The target was a transcriptional regulator from Fusobacterium, or possibly one domain of it: MEQIILKNQTSILTAEEVASICKVKIGKAYQIIRVLNKELEKKGFLTLRGRVNREYLLERLGLKESA

The starting binder was a 126-residue nanobody (VHH): AVQLQASGGGFVQPGGSLRLSCAASGFTSNIFTDGWFRQAPGKEREFVSAIDAFIGITYYADSVKGRFTISRDNSKNTVYLQMNSLRAEDTATYYCARVEDADDDTVGRPEEYDVWGQGTQVTVSS

Structure prediction before any mutation:
């Protein structure tokens, strides 16, 4: 599989990964996911229950890399 | 360390309005909840309202729902409590506080909050 390399981090985060990144308990992580996915849906993106886009979480945290 | 400063208290007649402010200074993370608590003489400190700074979820004690509105200006690191339709029982010292990890079960518990501001007095009297 030389053409596709999966990164250590995926584009989609689980609640446990959100909890770890944000340093919150799992209950708050699900609240974060729910609210961020509503924002993404307003922008026209499809979302998955219990999952959130990694880049979007980092952007909302102010941690997104700039060009 | 973060420091909180509450202001905006005063004297008001029943049915009047006040807006409280809680300005934060010092280092702060991107994820926290700011809460308002109040304490009348001879009573225990009680929860009034809270707002999550990251996702904007708001919380209200039943006694203030529909009358008080909490909001936050992230650019000023300041939370506001708009208090309308004030009643004599709203008379208290109002305190703002901050916690980094709160949910529906813990947000109303004063012992869960790590940082407290000085109080601002609200007096509702004829």
């Amino acid at each position: 599989m030389e053409q596709i390399i999966l990164k250590n981090q995926t584009s989609i985060l689980t609640a446990e990964e959100v909890a770890s990144i944000c340093k919150v308990k799992i209950g708050k992580a699900y609240q974060i996911i729910r609210v961020l996915n509503k924002e993404l849906e307003k922008k026209g993106f499809l979302t998955l229950r219990g999952r959130v886009n990694r880049e979007y979480l980092l952007e909302r945290l102010g941690l997104k890399e700039s060009a | 360390a973060v420091q909180l400063q509450a202001s905006g208290g005063g004297f008001v007649q029943p049915g009047g309005s006040l807006r409280l402010s809680c300005a934060a200074s010092g280092f702060t993370s991107n994820i926290f909840t700011d809460g308002w608590f109040r304490q009348a003489p001879g009573k225990e400190r009680e929860f009034v309202s809270a707002i999550d700074a990251f996702i904007g979820i708001t919380y209200y004690a039943d006694s203030v729902k529909g009358r008080f509105t909490i909001s936050r200006d992230n650019s000023k690191n300041t939370v506001y409590l708009q208090m309308n339709s004030l009643r004599a029982e709203d008379t208290a010292t109002y305190y703002c506080a901050r916690v980094e990890d709160a949910d529906d079960d813990t947000v109303g518990r004063p012992e869960e909050y790590d940082v407290w501001g000085q109080g601002t007095q609200v007096t509702v009297s004829s």

All structures and binding outcomes here were computed, not measured. Numbering is sequential along each chain and follows no antibody scheme.

The site was mostly helical, with a nonpolar surface formed by target Cys22, Val24, Ile32, Val35, Leu57 and Leu61, and positive charges at Lys25, Lys28, Arg34 and Arg60. The binder's CDR1 met target Cys22 and Leu61. CDR2 laid Phe54, Ile55 and Ile57 against the helices and paired Asp52 with target Lys28, while CDR3 reached the target loop at Val24 and Lys25. Each round mutated the best design so far, called the template, and was compared with it.

Round 1 made I57K in CDR2, which ranked worse. Ile57 had rested against target Gln31 and Val35, and the lysine variant could not be placed with confidence. A positive charge was plausibly a poor match for a partly nonpolar patch near target Arg34.

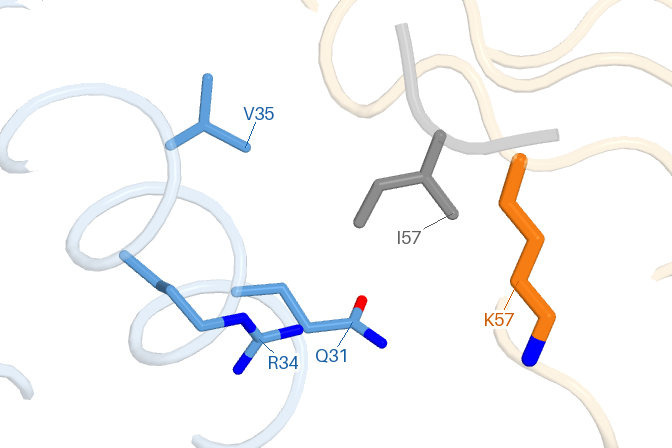
I57K, with the old side chain in gray, the new one in orange, and target Gln31, Arg34 and Val35 in blue. Each close-up shows one of several predicted models, with close polar atoms joined by dashes; the text follows the consensus of the predictions, so the two can differ.

Round 2 combined E100V and A102E in CDR3 and came out about level, so the template stayed. Glu100 had only grazed target Val24, and Val100 made no steady contact. Ala102 had hydrogen-bonded to target Lys28 through its backbone, whereas Glu102 formed a salt bridge with that lysine. Either both mutations mattered little or their effects cancelled.

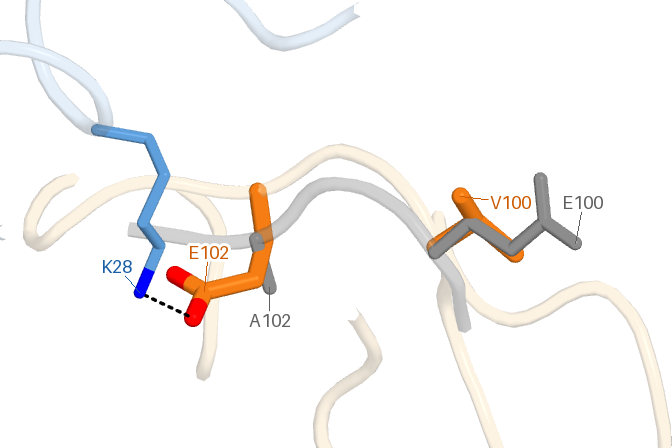
A102E and E100V, with target Lys28.

In round 3, D101F in CDR3 was predicted to destabilize the complex greatly. Asp101 had lain against target Val24 and Lys25 and hydrogen-bonded to the Lys25 backbone. No reliable pose emerged for the variant, but a bulky ring with no hydrogen-bonding group probably could not reproduce that fit.

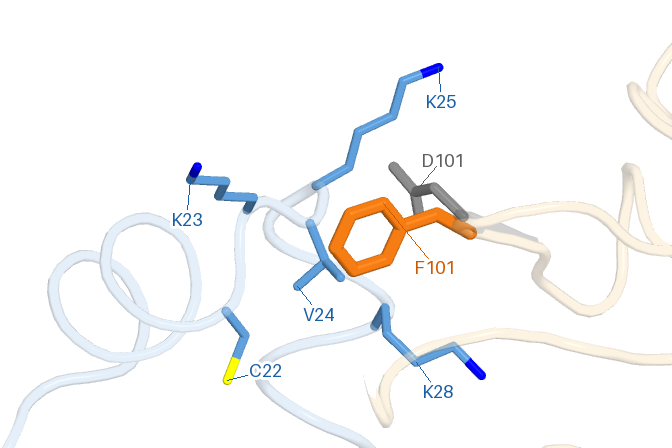
D101F laid onto the template's pose, with target Val24, Lys25 and Lys28.

The CDR2 mutation I55V came out behind in the prediction in round 4. Ile55 had packed against target Gln31, Ile32 and Val35. Valine is one carbon smaller and may have covered this helix face less fully, although its placement was uncertain.

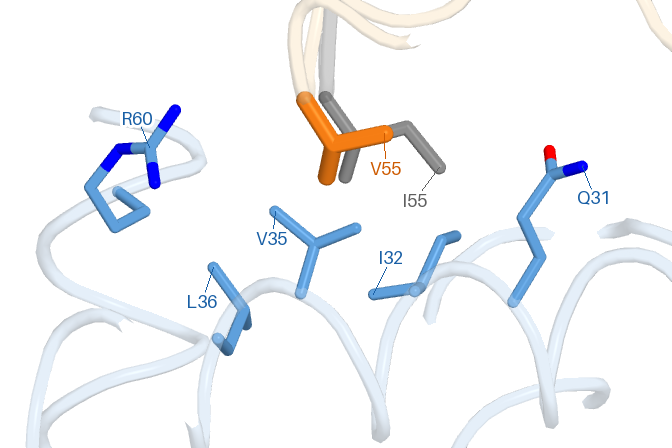
I55V, with target Gln31, Ile32 and Val35.

Round 5 tried I55L, which came out ahead and entered the template. Leu55 touched the same target residues, Gln31, Ile32 and Val35, while binder Phe54 lost its contact with target Leu57, so the contacts alone did not explain the predicted gain. Leucine has isoleucine's size but branches farther from the backbone, a shape that may have suited the helix better.

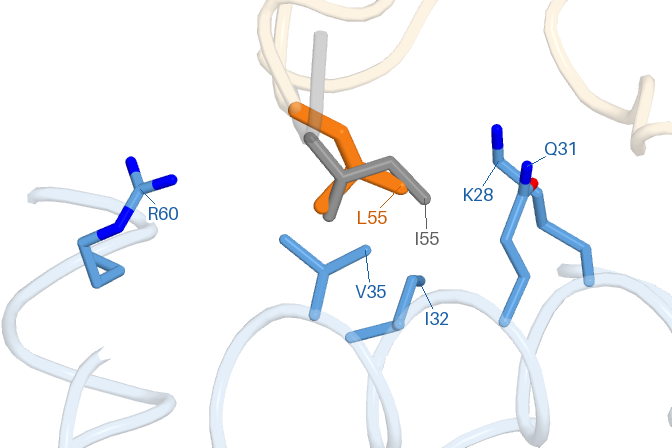
I55L, with target Gln31, Ile32 and Val35.

D104Y in CDR3 brought a large predicted loss in round 6. Asp104 had made a hydrogen bond to target Gln31 and a salt bridge with target Arg34. The variant had no dependable pose, and since neutral tyrosine cannot form that bridge, the missing charge was a likely cause.

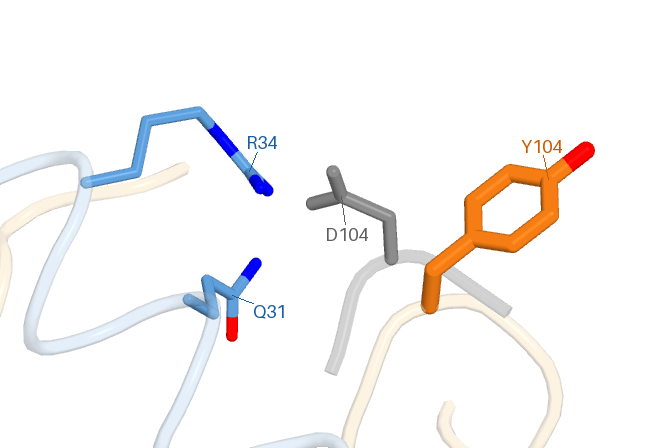
D104Y, with target Gln31 and Arg34.

Round 7 paired F54D in CDR2 with D104L in CDR3 and ranked far worse. Phe54 had sat against target Ile32, Arg60 and Leu61, with a backbone hydrogen bond to Arg60, while Asp104 had held target Gln31 and Arg34. The new arrangement was unresolved. One mutation put a charge on a nonpolar patch and the other removed a salt bridge partner, so either could have been responsible.

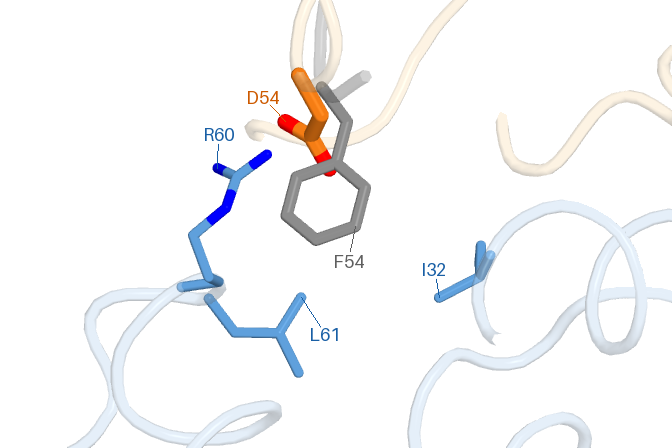
F54D laid onto the template's pose, with target Ile32, Arg60 and Leu61.

In round 8, L55T was expected to hurt binding badly. Threonine kept leucine's contacts with target Ile32 and Val35 but lost the one with Gln31. Like valine, it is short and branches early, and its hydroxyl probably made it still less suited to this surface.

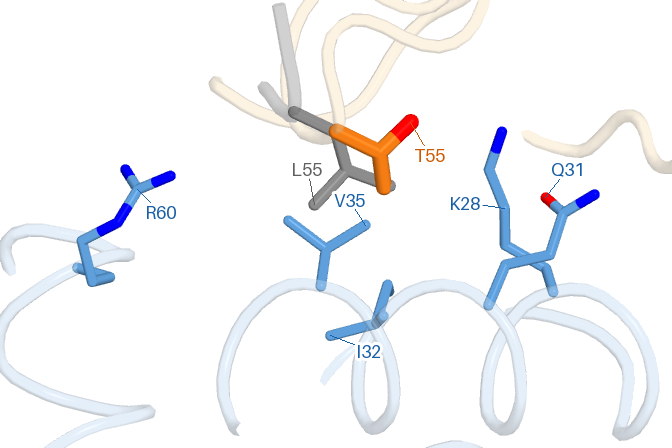
L55T, with target Gln31, Ile32 and Val35.

Round 9 introduced N30P in CDR1, which was predicted to stabilize the complex and was carried forward. Asn30 had packed against target Leu61 and hydrogen-bonded to its backbone, whereas Pro30 only brushed it. Reduced contact could not account for the result. Proline restricts the backbone, and it may have held CDR1 in a useful shape.

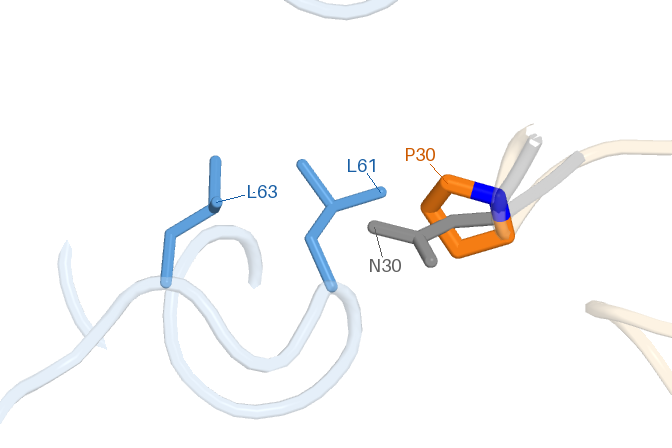
N30P, with target Leu61 and Leu63.

With F54I, round 10 fell far behind in the prediction. Phe54 had covered target Ile32, Arg60 and Leu61, and no trustworthy pose was found with isoleucine. Both residues are nonpolar, which suggested that the patch needed the breadth or flatness of the aromatic ring.

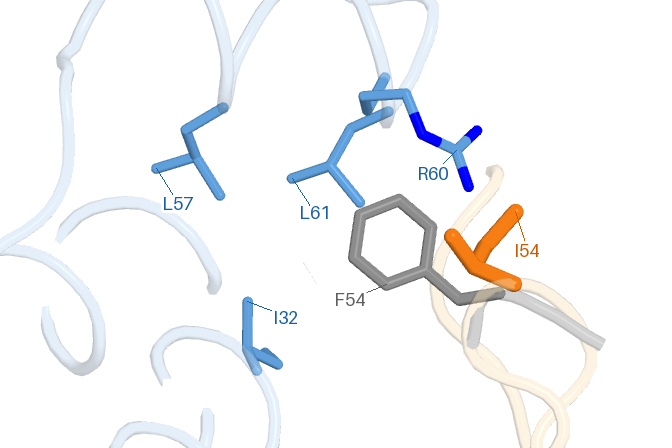
F54I, with target Ile32, Leu57, Arg60 and Leu61.

Round 11 tested A102Y in CDR3, a large predicted loss. Where alanine had offered target Lys28 a backbone hydrogen bond, tyrosine both hydrogen-bonded to it and packed against it. Elsewhere, however, binder Tyr59 lost its hydrogen bond to target Gln31, and binder Asp101 lost its packing with target Val24. Making room for the ring may have shifted the wider interface.

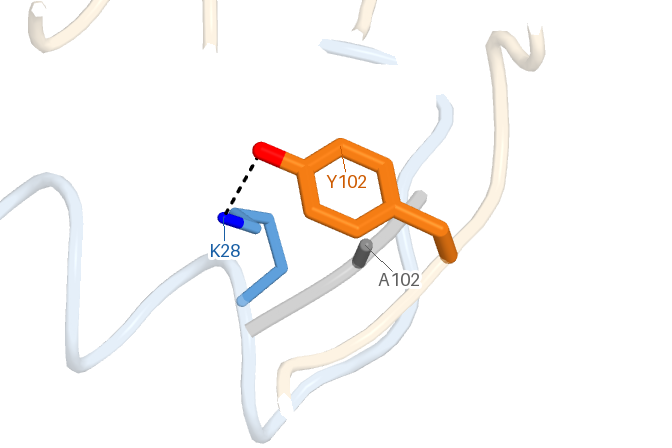
A102Y, with target Lys28.

I57T and A102S together ranked worse in round 12. Ile57 had packed against target Gln31 in this template, whereas Thr57 only skimmed Gln31 and Val35. Ser102 kept the backbone hydrogen bond to target Lys28, but neighboring Asp101 no longer packed against target Lys25. Looser packing was a plausible cause, though neither mutation was tested alone.

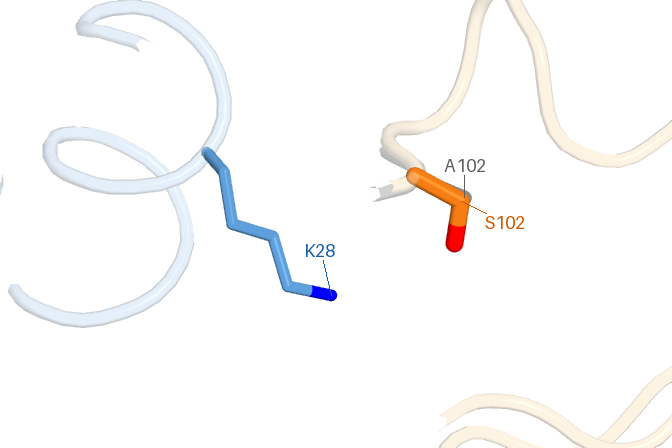
A102S, with target Lys28.

Round 13 made D101E, which was predicted to destabilize the complex. Glutamate preserved the contacts with target Val24 and Lys25, including the hydrogen bond, and binder Ile31 gained a contact with Val24. Yet binder Tyr59 and Asp104 both lost their hydrogen bonds to target Gln31. The extra carbon may have nudged the binder away from that residue.

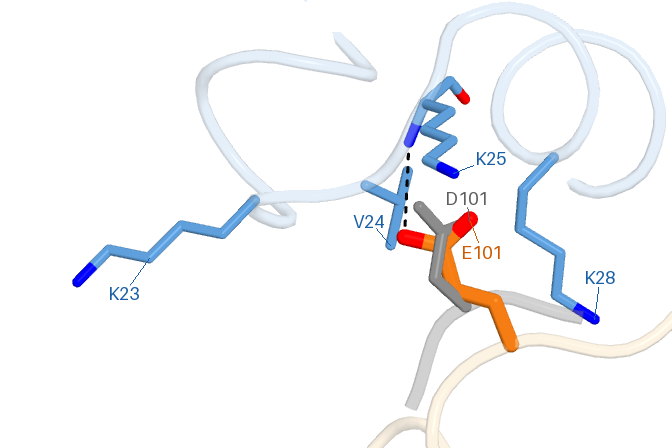
D101E, with target Val24, Lys25 and Lys28.

In round 14, L55D ranked far worse. Leucine had covered target Gln31, Ile32 and Val35, and the aspartate variant could not be positioned reliably. Taking a carboxylate out of water is costly, and this largely nonpolar patch probably offered little in return.

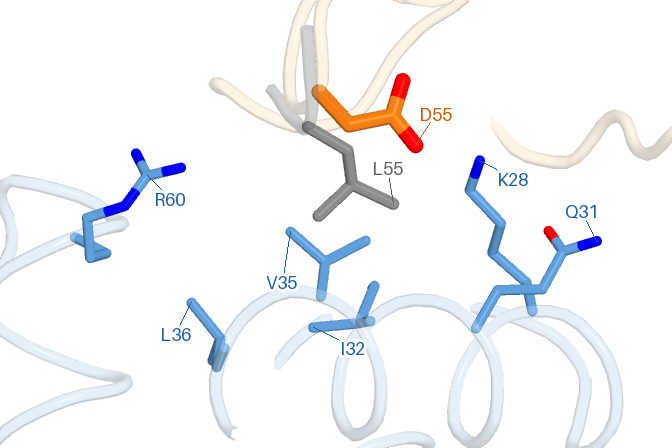
L55D, with target Gln31, Ile32 and Val35.

I57N, in round 15, was expected to hurt binding severely. Ile57 had leaned on target Gln31, and the asparagine variant's pose was uncertain. Together with the lysine and threonine variants, this suggested a preference for a nonpolar side chain here, even though its direct contact was modest.

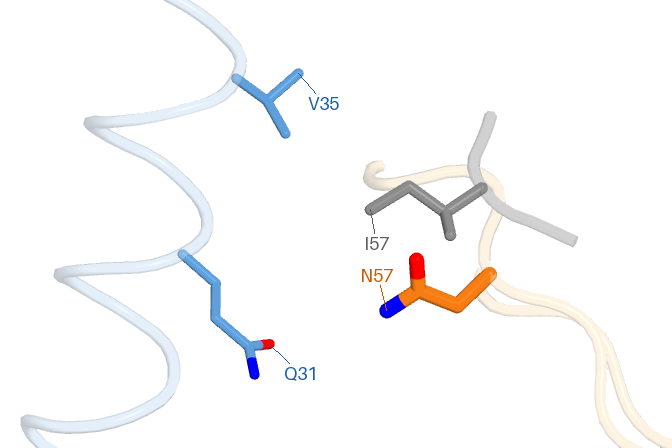
I57N, with target Gln31 and Val35.

Round 16 joined L55Y in CDR2 to D103Y in CDR3 and came out far behind in the prediction. Leu55 had fitted against target Gln31, Ile32 and Val35, while Asp103 had lightly touched target Gly27, Lys28 and Gln31. No convincing pose emerged. Either ring might have crowded the helix, and losing a negative charge near Lys28 could also have contributed.

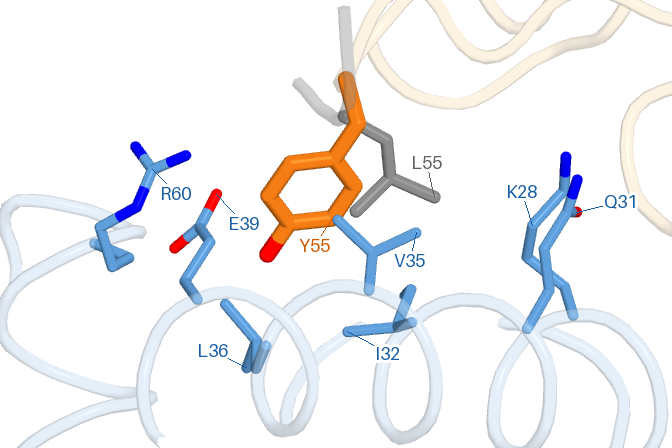
L55Y, with target Gln31, Ile32, Val35 and Leu36.

Round 17 combined T33V in CDR1 with G56R in CDR2 for a predicted gain, and both entered the template. Val33, like the threonine before it, only grazed target Lys28. Gly56 had made no steady contact, and Arg56 sat near target Arg60, where like charges would normally repel. These contacts did not explain the gain, and neither mutation could be credited alone.

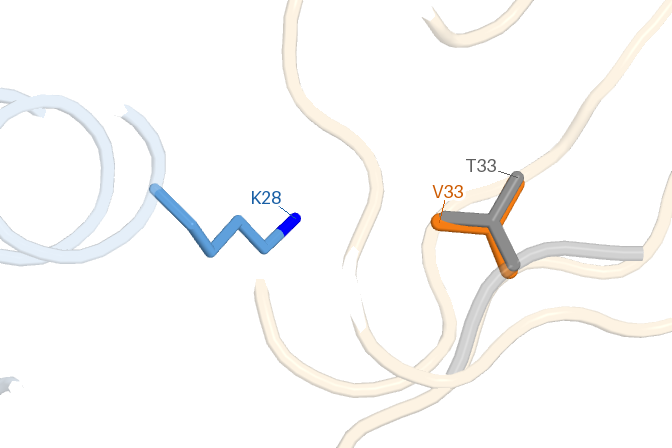
T33V, with target Lys28.

Round 18 applied D101E to this new template, and it ranked worse. Glu101 kept the packing with target Val24 and the hydrogen bond to the Lys25 backbone, but no longer packed against Lys25. Binder Ile31 again gained contact with Val24, while binder Asp103 lost its packing with target Lys28. A predicted loss on both templates suggested that aspartate's short length mattered.

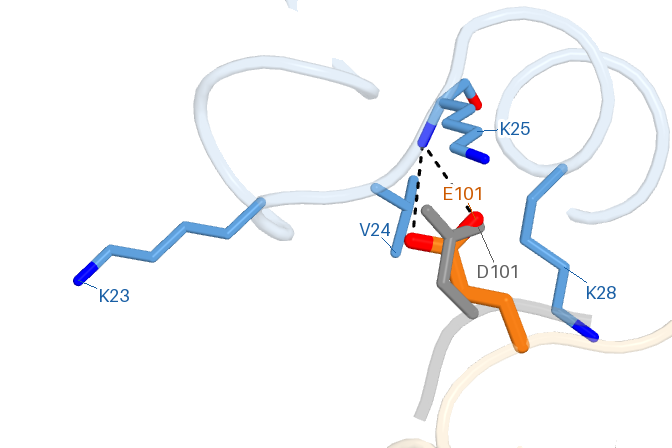
D101E, with target Lys23, Val24, Lys25 and Lys28.

In round 19, I31Q in CDR1 and R56Y in CDR2 were together predicted to destabilize the complex greatly. Ile31 had nestled against target Cys22 and Leu61, and Arg56 had lain near target Arg60. The variant could not be modelled confidently. Polar glutamine may have suited the nonpolar patch poorly, but its effect could not be separated from that of the tyrosine.

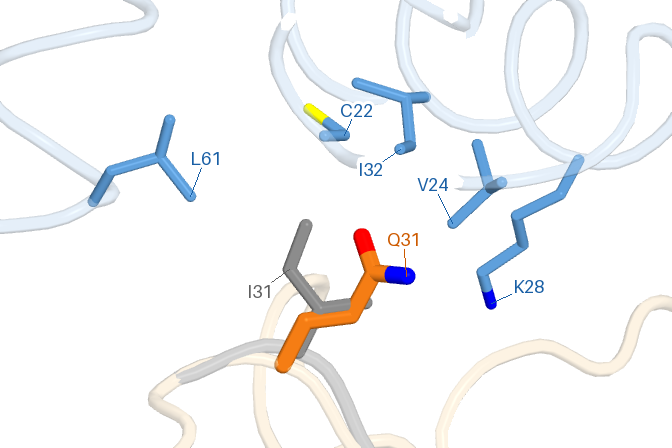
I31Q laid onto the template's pose, with target Cys22, Val24 and Leu61.

The best design came from round 17, carried N30P, T33V, I55L and G56R, and ranked far better than the start, with a confidently predicted interface: AVQLQASGGGFVQPGGSLRLSCAASGFTSPIFVDGWFRQAPGKEREFVSAIDAFLRITYYADSVKGRFTISRDNSKNTVYLQMNSLRAEDTATYYCARVEDADDDTVGRPEEYDVWGQGTQVTVSS

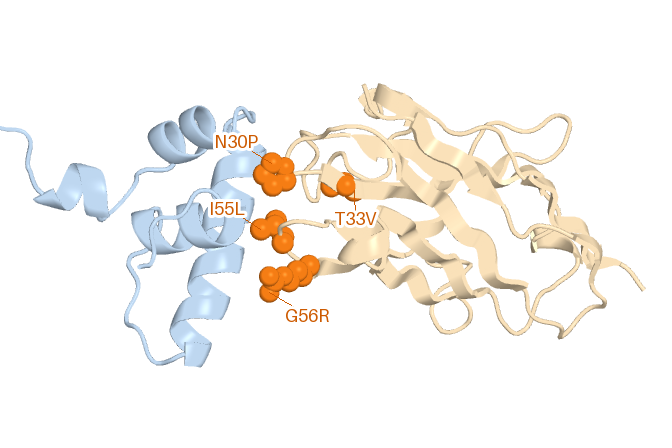
The final complex, with the target in pale blue, the binder in pale orange and side chains that differ from the start as orange spheres.

Against this target, the predictions favored a closely fitted nonpolar center. The binder did best with aromatic Phe54 against target Ile32, Leu57, Arg60 and Leu61, and with Leu55 against target Gln31, Ile32 and Val35. Binder Ile31 covered target Cys22 and Leu61, and nonpolar Ile57 was preferred although it was not among the final design's main contacts.

Around that center, they favored short acidic side chains facing the basic surface. Binder Asp52 paired with target Lys28, Asp101 fitted the target's Val24 and Lys25 loop, Asp103 lay on target Gly27 and Lys28, and Asp104 bridged to target Arg34. Binder Tyr59 and the backbone of Ala102 added hydrogen bonds to target Gln31 and Lys28, respectively. Pro30, and Val33 with Arg56 as a pair, were favored in the binder for reasons the contacts left open.

The predictions disfavored polar or charged residues at binder positions 55 and 57, a smaller side chain at 55, loss of the ring at 54, anything tried in place of Asp101 or Asp104, and a bulky ring at 102. A new local contact was not enough when established contacts elsewhere were lost.